Nanobody mutations against odorant binding protein 19 of Harmonia axyridis

Target sequence: MKIVLVILLVASVWTGSKGYTSDEWKDFMRNLEAECQKETGVEYAKVLKAKEDESIDKSDKLLLKFVYCVSKTAGFVDDETNLNRDTMKMHLQNFGVSDDDLTKSFQVCSKKTETDIQIQVALFYECFHRYLPLKMKNN

Starting nanobody: QVQLVESGGALVQPGGSLRLSCAASGFTVRDLLKRWYRQAPGKEREWVAGMLPKTSLPSYEDSVKGRFTISRDDARNTVYLQMNSLKPEDTAVYYCNVWYRRDYWGQGTQVTVSS

A model of the two together, with the target as the first chain:
Amino acid sequence: MKIVLVILLVASVWTGSKGYTSDEWKDFMRNLEAECQKETGVEYAKVLKAKEDESIDKSDKLLLKFVYCVSKTAGFVDDETNLNRDTMKMHLQNFGVSDDDLTKSFQVCSKKTETDIQIQVALFYECFHRYLPLKMKNN
Amino acid sequence: QVQLVESGGALVQPGGSLRLSCAASGFTVRDLLKRWYRQAPGKEREWVAGMLPKTSLPSYEDSVKGRFTISRDDARNTVYLQMNSLKPEDTAVYYCNVWYRRDYWGQGTQVTVSS
């Protein structure tokens, strides 16, 4: 039931394409998260809690490293916290997010307010996750 | 060691078709985020199409959706861009790109659509 919130980051996909399956994207992200969990040593329970809360505990250093690892490996950010709109579009198109919605989310969520890279990436994650779910929930 | 080599760019009439190829060495393209970009004279490079790692999930810029198709051949370690219904606005240098914690770029191949 609360798993719907994870779907909002991954968005509902409607293209009619046979290559668009939520299972295929879920498997990709699951493997990516497993790789990052192994790399950082974060406890899986902390990751699940963050997904349920739609919030990243900024005092949890391993969780911050995990979110950063996932964001970089997926191609959402570079080493300087620059967001990659093209890559975000690629991920979100598989879930029916329009170009207009992506553009609006960038206008709201792309401002840098922190000098700590891992904190800034966590703020990006929280903003995009919350903003996009609101649009999807009302459908 | 890592190389991406594009080919297939040509001069073609409006309404024509081309298939671009991007042959890769030094890594397995199936496992990487793979993209096509293009850059027209005097313009910034723009994203055209992409495919998520280890999947068949394609994505397209709106102006090419329905006309262009990204695909891959894992046995040849090659990414393709099939371009149909070409328009003069599609004239550009086309670049292959893969992402693994940083960008890796090919040299580009010229596509010219002109009557």
């Amino acid at each position: 039931m609360k798993i719907v919130l994870v779907i909002l980051l991954v968005a509902s996909v409607w293209t009619g394409s046979k290559g668009y399956t939520s299972d295929e994207w879920k498997d990709f992200m699951r493997n990516l998260e497993a790789e990052c969990q192994k790399e950082t040593g974060v406890e899986y329970a902390k990751v699940l809690k963050a997904k349920e809360d739609e919030s990243i505990d900024k005092s949890d250093k391993l969780l911050l490293k995990f979110v950063y690892c996932v964001s970089k490996t997926a191609g959402f950010v570079d080493d300087e916290t620059n967001l990659n709109r093209d890559t975000m579009k690629m991920h979100l198109q598989n879930f029916g997010v329009s170009d207009d919605d992506l553009t609006k989310s960038f206008q709201v969520c792309s401002k840098k307010t922190e000098t700590d890279i891992q904190i800034q990436v966590a703020l990006f994650y929280e903003c995009f996750h919350r903003y996009l779910p609101l649009k999807m929930k009302n459908n | 060691q890592v190389q991406l080599v594009e080919s297939g760019g040509a001069l073609v009439q409006p309404g024509g078709s081309l298939r671009l190829s991007c042959a890769a060495s030094g890594f397995t393209v199936r496992d990487l985020l793979k993209r096509w970009y293009r850059q027209a004279p005097g313009k910034e490079r723009e994203w055209v199409a992409g495919m998520l790692p280890k999947t068949s999930l394609p994505s397209y810029e709106d102006s090419v959706k329905g006309r262009f198709t990204i695909s891959r051949d894992d046995a040849r370690n090659t990414v393709y861009l099939q371009m149909n219904s070409l328009k003069p606005e599609d004239t550009a240098v086309y670049y292959c790109n893969v992402w693994y914690r940083r960008d890796y770029w090919g040299q580009g191949t010229q596509v010219t659509v002109s009557s």

The site is largely helical. It includes the target's hydrophobic F28 and M90, polar T87, and acidic E35, D78 and D86. The nanobody meets it with all three CDR loops and some framework residues, numbered here sequentially along the chain. The effect of each change is inferred from modelling, so structures and outcomes alike are computed, not measured. Each variant is built on and compared with the template, the best design so far.

What happens with P53->H in CDR2 and W99->Y in CDR3?

Prediction: Binding is greatly reduced. In the template, P53 rests against target F28, while W99 hydrogen bonds to the backbone of target K72 and covers G75 and D78. The variant has no reliable placement, so the loss cannot be traced to either mutation.

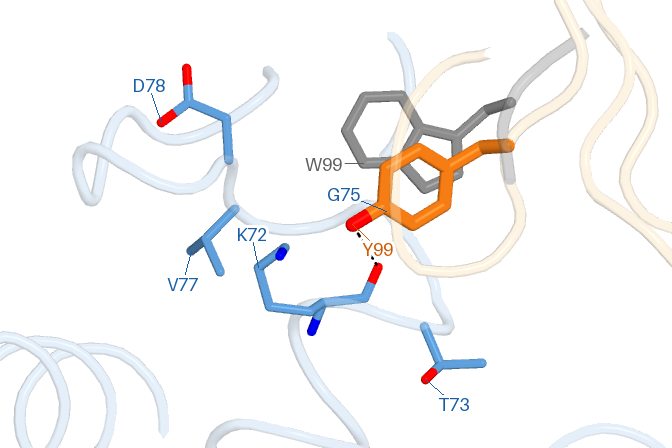
W99->Y near target K72, G75 and D78, with the old side chain gray, the new one orange and target residues blue. In every panel, a dashed line is a polar contact in that particular model; the discussion ignores those that don't recur across predictions.

How do L32->Y in CDR1 and T55->S in CDR2 fare together?

Prediction: Binding is improved, and this becomes the template. Position 32 has no stable target contact before or after, and the smaller S55 only grazes target E24, which threonine lay against. The gains are in CDR3, where Y100 hydrogen bonds to target E35 and touches T73, and R101 forms a salt bridge with E35. The benefit may be indirect, and neither mutation can claim it alone.

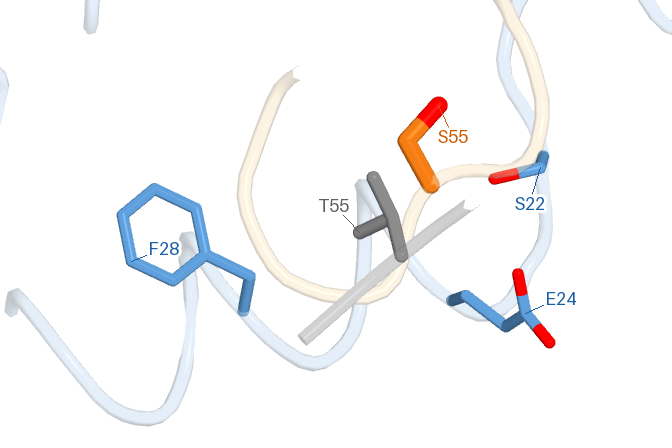
T55->S near target S22, E24 and F28.

What about S59->T in CDR2 with Y100->A in CDR3?

Prediction: The variant is much less likely to bind. T59 still touches target M90 but loses serine's hydrogen bond to its backbone. Alanine, lacking tyrosine's ring and hydroxyl, gives up target E35 and T73. Either loss could matter.

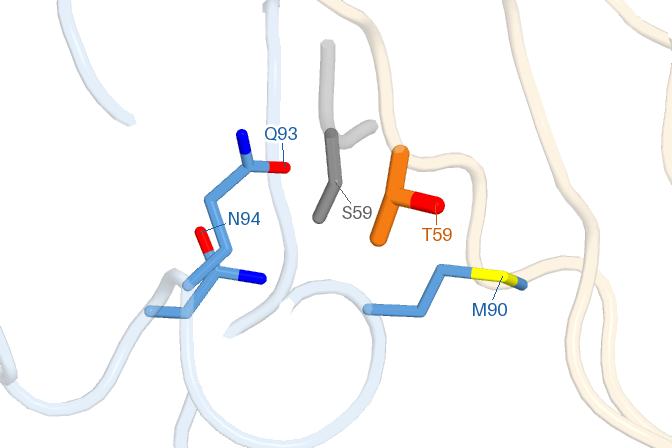
S59->T near target M90, Q93 and N94.

What follows from R35->N in CDR1 and L57->Y in CDR2?

Prediction: Binding falls sharply. The template's R35 hydrogen bonds to target T87 and lies along M90, and its L57 touches target N94. Asparagine may be too short to do arginine's job, but the model finds no dependable arrangement in which to check this.

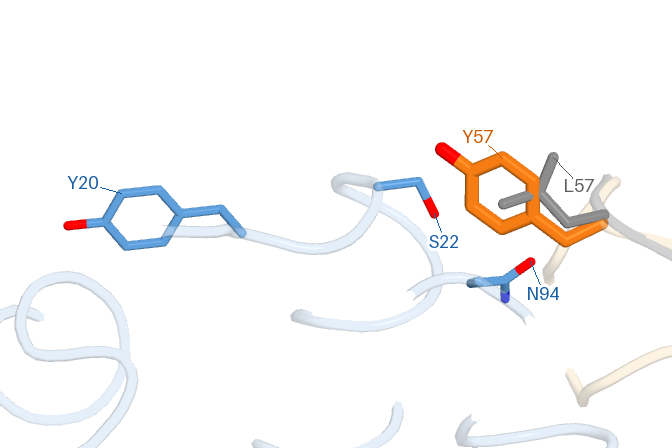
L57->Y near target Y20, S22 and N94.

What does W99->Y do by itself?

Prediction: It reduces binding. Tyrosine keeps the hydrogen bond to the target K72 backbone and the contact with G75, but no longer reaches D78. Tryptophan's broader ring probably covers this patch better.

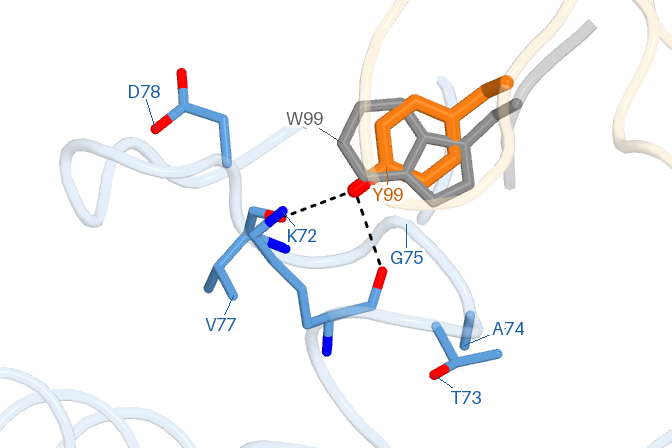
W99->Y near target K72, G75, V77 and D78.

And L57->Y by itself?

Prediction: This variant is less likely to bind. The larger ring keeps target N94 and adds T21, yet the nanobody's Y100 loses its hydrogen bond to target E35. Extra contact in one loop may come at another loop's expense. The drop is smaller than when R35->N was included, suggesting that asparagine added to that loss.

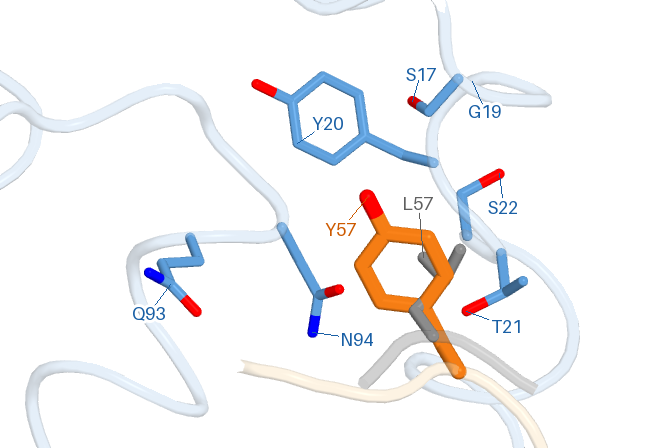
L57->Y near target Y20, T21 and N94.

What happens when CDR2 takes both L52->I and S55->K?

Prediction: Binding is strongly reduced. L52 fits among target W25, M90 and H91, whereas isoleucine, branching closer to the backbone, keeps W25 and trades the other two for F28. K55 leans against target E24 without forming a salt bridge, and framework D62 loses its salt bridge to target K89. Side-chain shape at 52 may matter, though the two mutations are not separated.

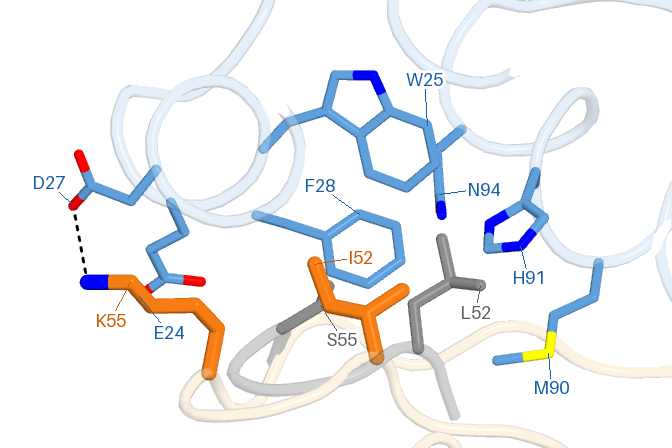
L52->I and S55->K near target E24, W25, F28, M90 and H91.

How does K34->E in CDR1 fare alongside L52->G in CDR2?

Prediction: Binding becomes far less likely, and no convincing complex forms. Glycine removes the side chain that met target W25, M90 and H91, a plausible cost. K34 only brushed target M90, but reversing its charge could also contribute.

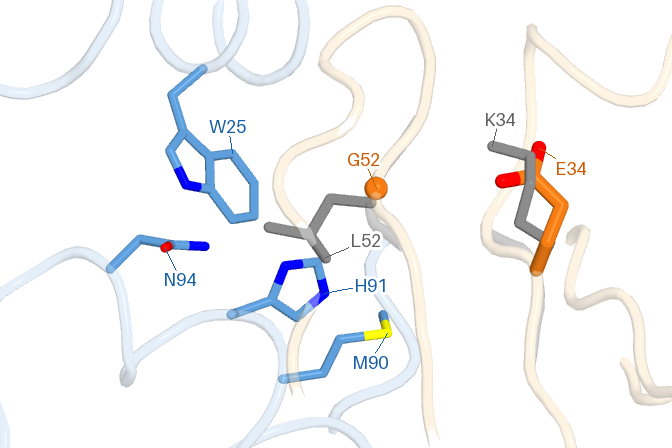
L52->G and K34->E near target W25, M90 and H91.

What does L33->I in CDR1 do?

Prediction: Binding improves, and the mutation joins the template. Leucine touched target T87 and M90, while isoleucine sits against A74. Its branching may suit the surface around this small residue. The contacts explain little more, since the other change brings the nanobody's D103 near target D79, a pairing of like charges.

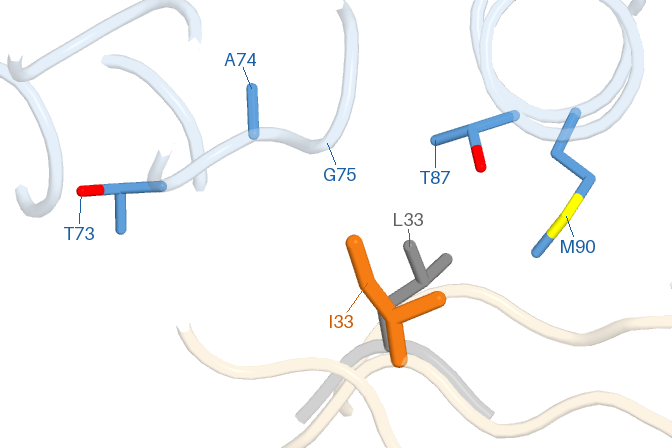
L33->I near target A74, T87 and M90.

What is the effect of R35->Y in CDR1?

Prediction: A large reduction in binding follows. Tyrosine preserves both the hydrogen bond to target T87 and the contact with M90. Elsewhere, however, the nanobody's D62 loses its salt bridge to target K89, and W99 loses packing against target K72. The hydrogen bond alone appears insufficient, and arginine's flexibility or its charge near target D86 may also count.

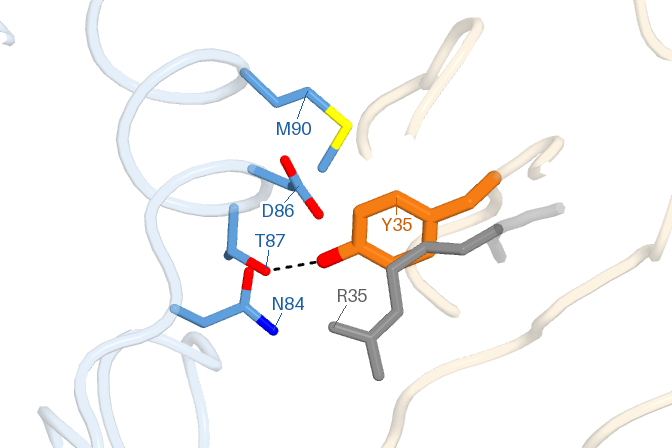
R35->Y near target N84, D86, T87 and M90.

What about I33->S in CDR1 with S55->M in CDR2?

Prediction: Binding is reduced. Position 33 exchanges its nonpolar contact with target A74 for a hydrogen bond to T87, and position 55 moves from target Y20 to F28. The nanobody shifts, and its R35 loses its own hydrogen bond to T87. The new bond may therefore just replace an existing one.

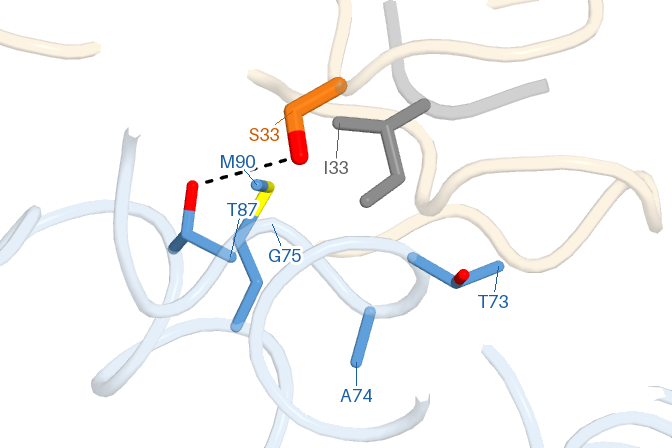
I33->S near target A74, T87 and M90.

How does R35->L in CDR1 compare with the template?

Prediction: It is less likely to bind. Leucine keeps contact with target M90 but cannot hydrogen bond to T87. The nanobody repositions, losing salt bridges from its D62 to target K89 and from its R101 to target E35. Like tyrosine, leucine lacks arginine's long, charged side chain, which may help hold the wider interface in place.

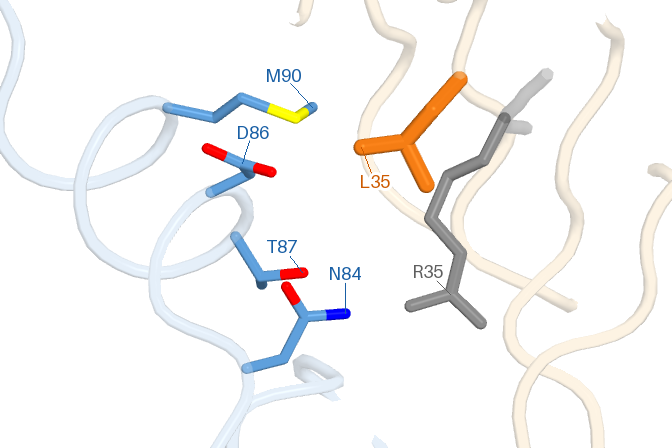
R35->L near target D86, T87 and M90.

What does R101->G in CDR3 do?

Prediction: Binding is improved, giving a new template. Arginine made salt bridges with target E35 and E39 and hydrogen bonds to K72 and T73, whereas glycine only skims target D78 and D79. The nanobody settles differently: R35 gains a hydrogen bond to target N84, I33 meets M90, and P53 meets A74. D62 loses its salt bridge to target K89 but also escapes the like-charged D99. Removing arginine may permit a better overall fit.

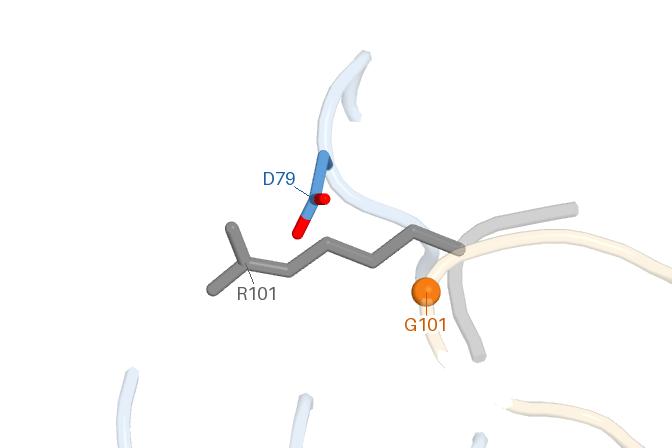
R101->G near target D79, with the old nanobody laid onto the new pose.

What happens with R35->Y in CDR1 and S55->E in CDR2?

Prediction: Binding drops steeply, leaving no trustworthy placement. In this template R35 hydrogen bonds to both target N84 and T87, and S55 lies against target F28. Tyrosine at 35 was already costly alone, and a charged glutamate beside that aromatic ring may add to the penalty.

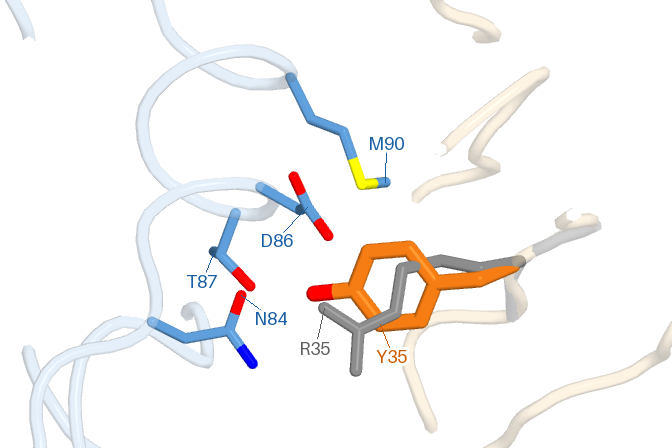
R35->Y near target N84, D86, T87 and M90, with the variant laid onto the template's pose.

And S59->Y in CDR2 with G101->N in CDR3?

Prediction: The variant is much less likely to bind. Y59 touches target Y20, M90 and Q93, just as serine did, and N101 makes only glancing contact with target K72, D78 and D79. Both side chains grow, so crowding is possible, but the contacts do not explain the loss.

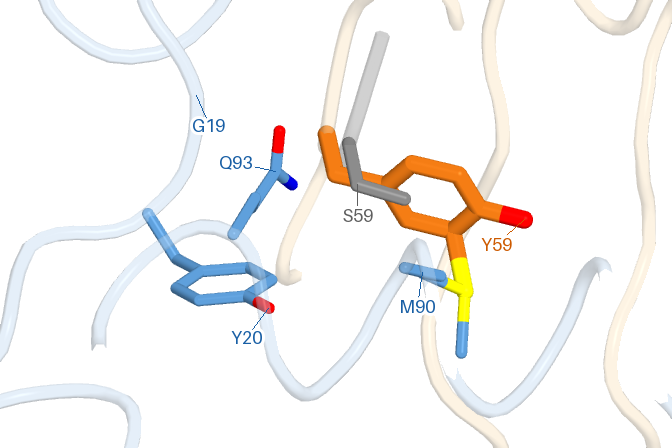
S59->Y near target Y20, M90 and Q93.

The best design carries L32->Y, L33->I, T55->S and R101->G. Its interface is modelled with confidence, and its predicted binding is greatly improved over the start.

Final nanobody: QVQLVESGGALVQPGGSLRLSCAASGFTVRDYIKRWYRQAPGKEREWVAGMLPKSSLPSYEDSVKGRFTISRDDARNTVYLQMNSLKPEDTAVYYCNVWYGRDYWGQGTQVTVSS

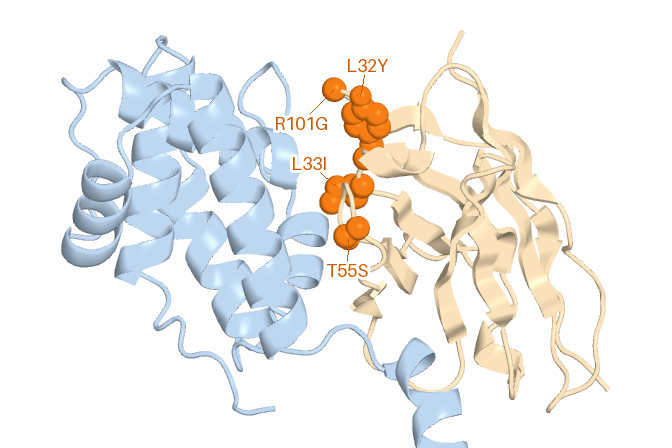
The final complex, with the target pale blue, the nanobody pale orange and the side chains that differ from the start as orange spheres.

The predictions favor a binder that surrounds target M90 with I33, W47, L52 and the long side chain of R35, which also hydrogen bonds to target N84 and T87. Framework Y37 supplies a hydrogen bond to target D86. CDR2 covers target Y20 and F28 with leucines at 52 and 57, helped by P53 and small serines at 55 and 59, while its K54 pairs with target E35. In CDR3, the model prefers a broad tryptophan at 99 over target G75, V77 and D78, and glycine at 101 over the salt-bridging arginine.

The predictions argue against replacing R35 or putting tyrosine at 57 or 99. Larger side chains at 55 and 59, and replacements at 52, 53 and 100, also fared poorly, though only in paired mutations.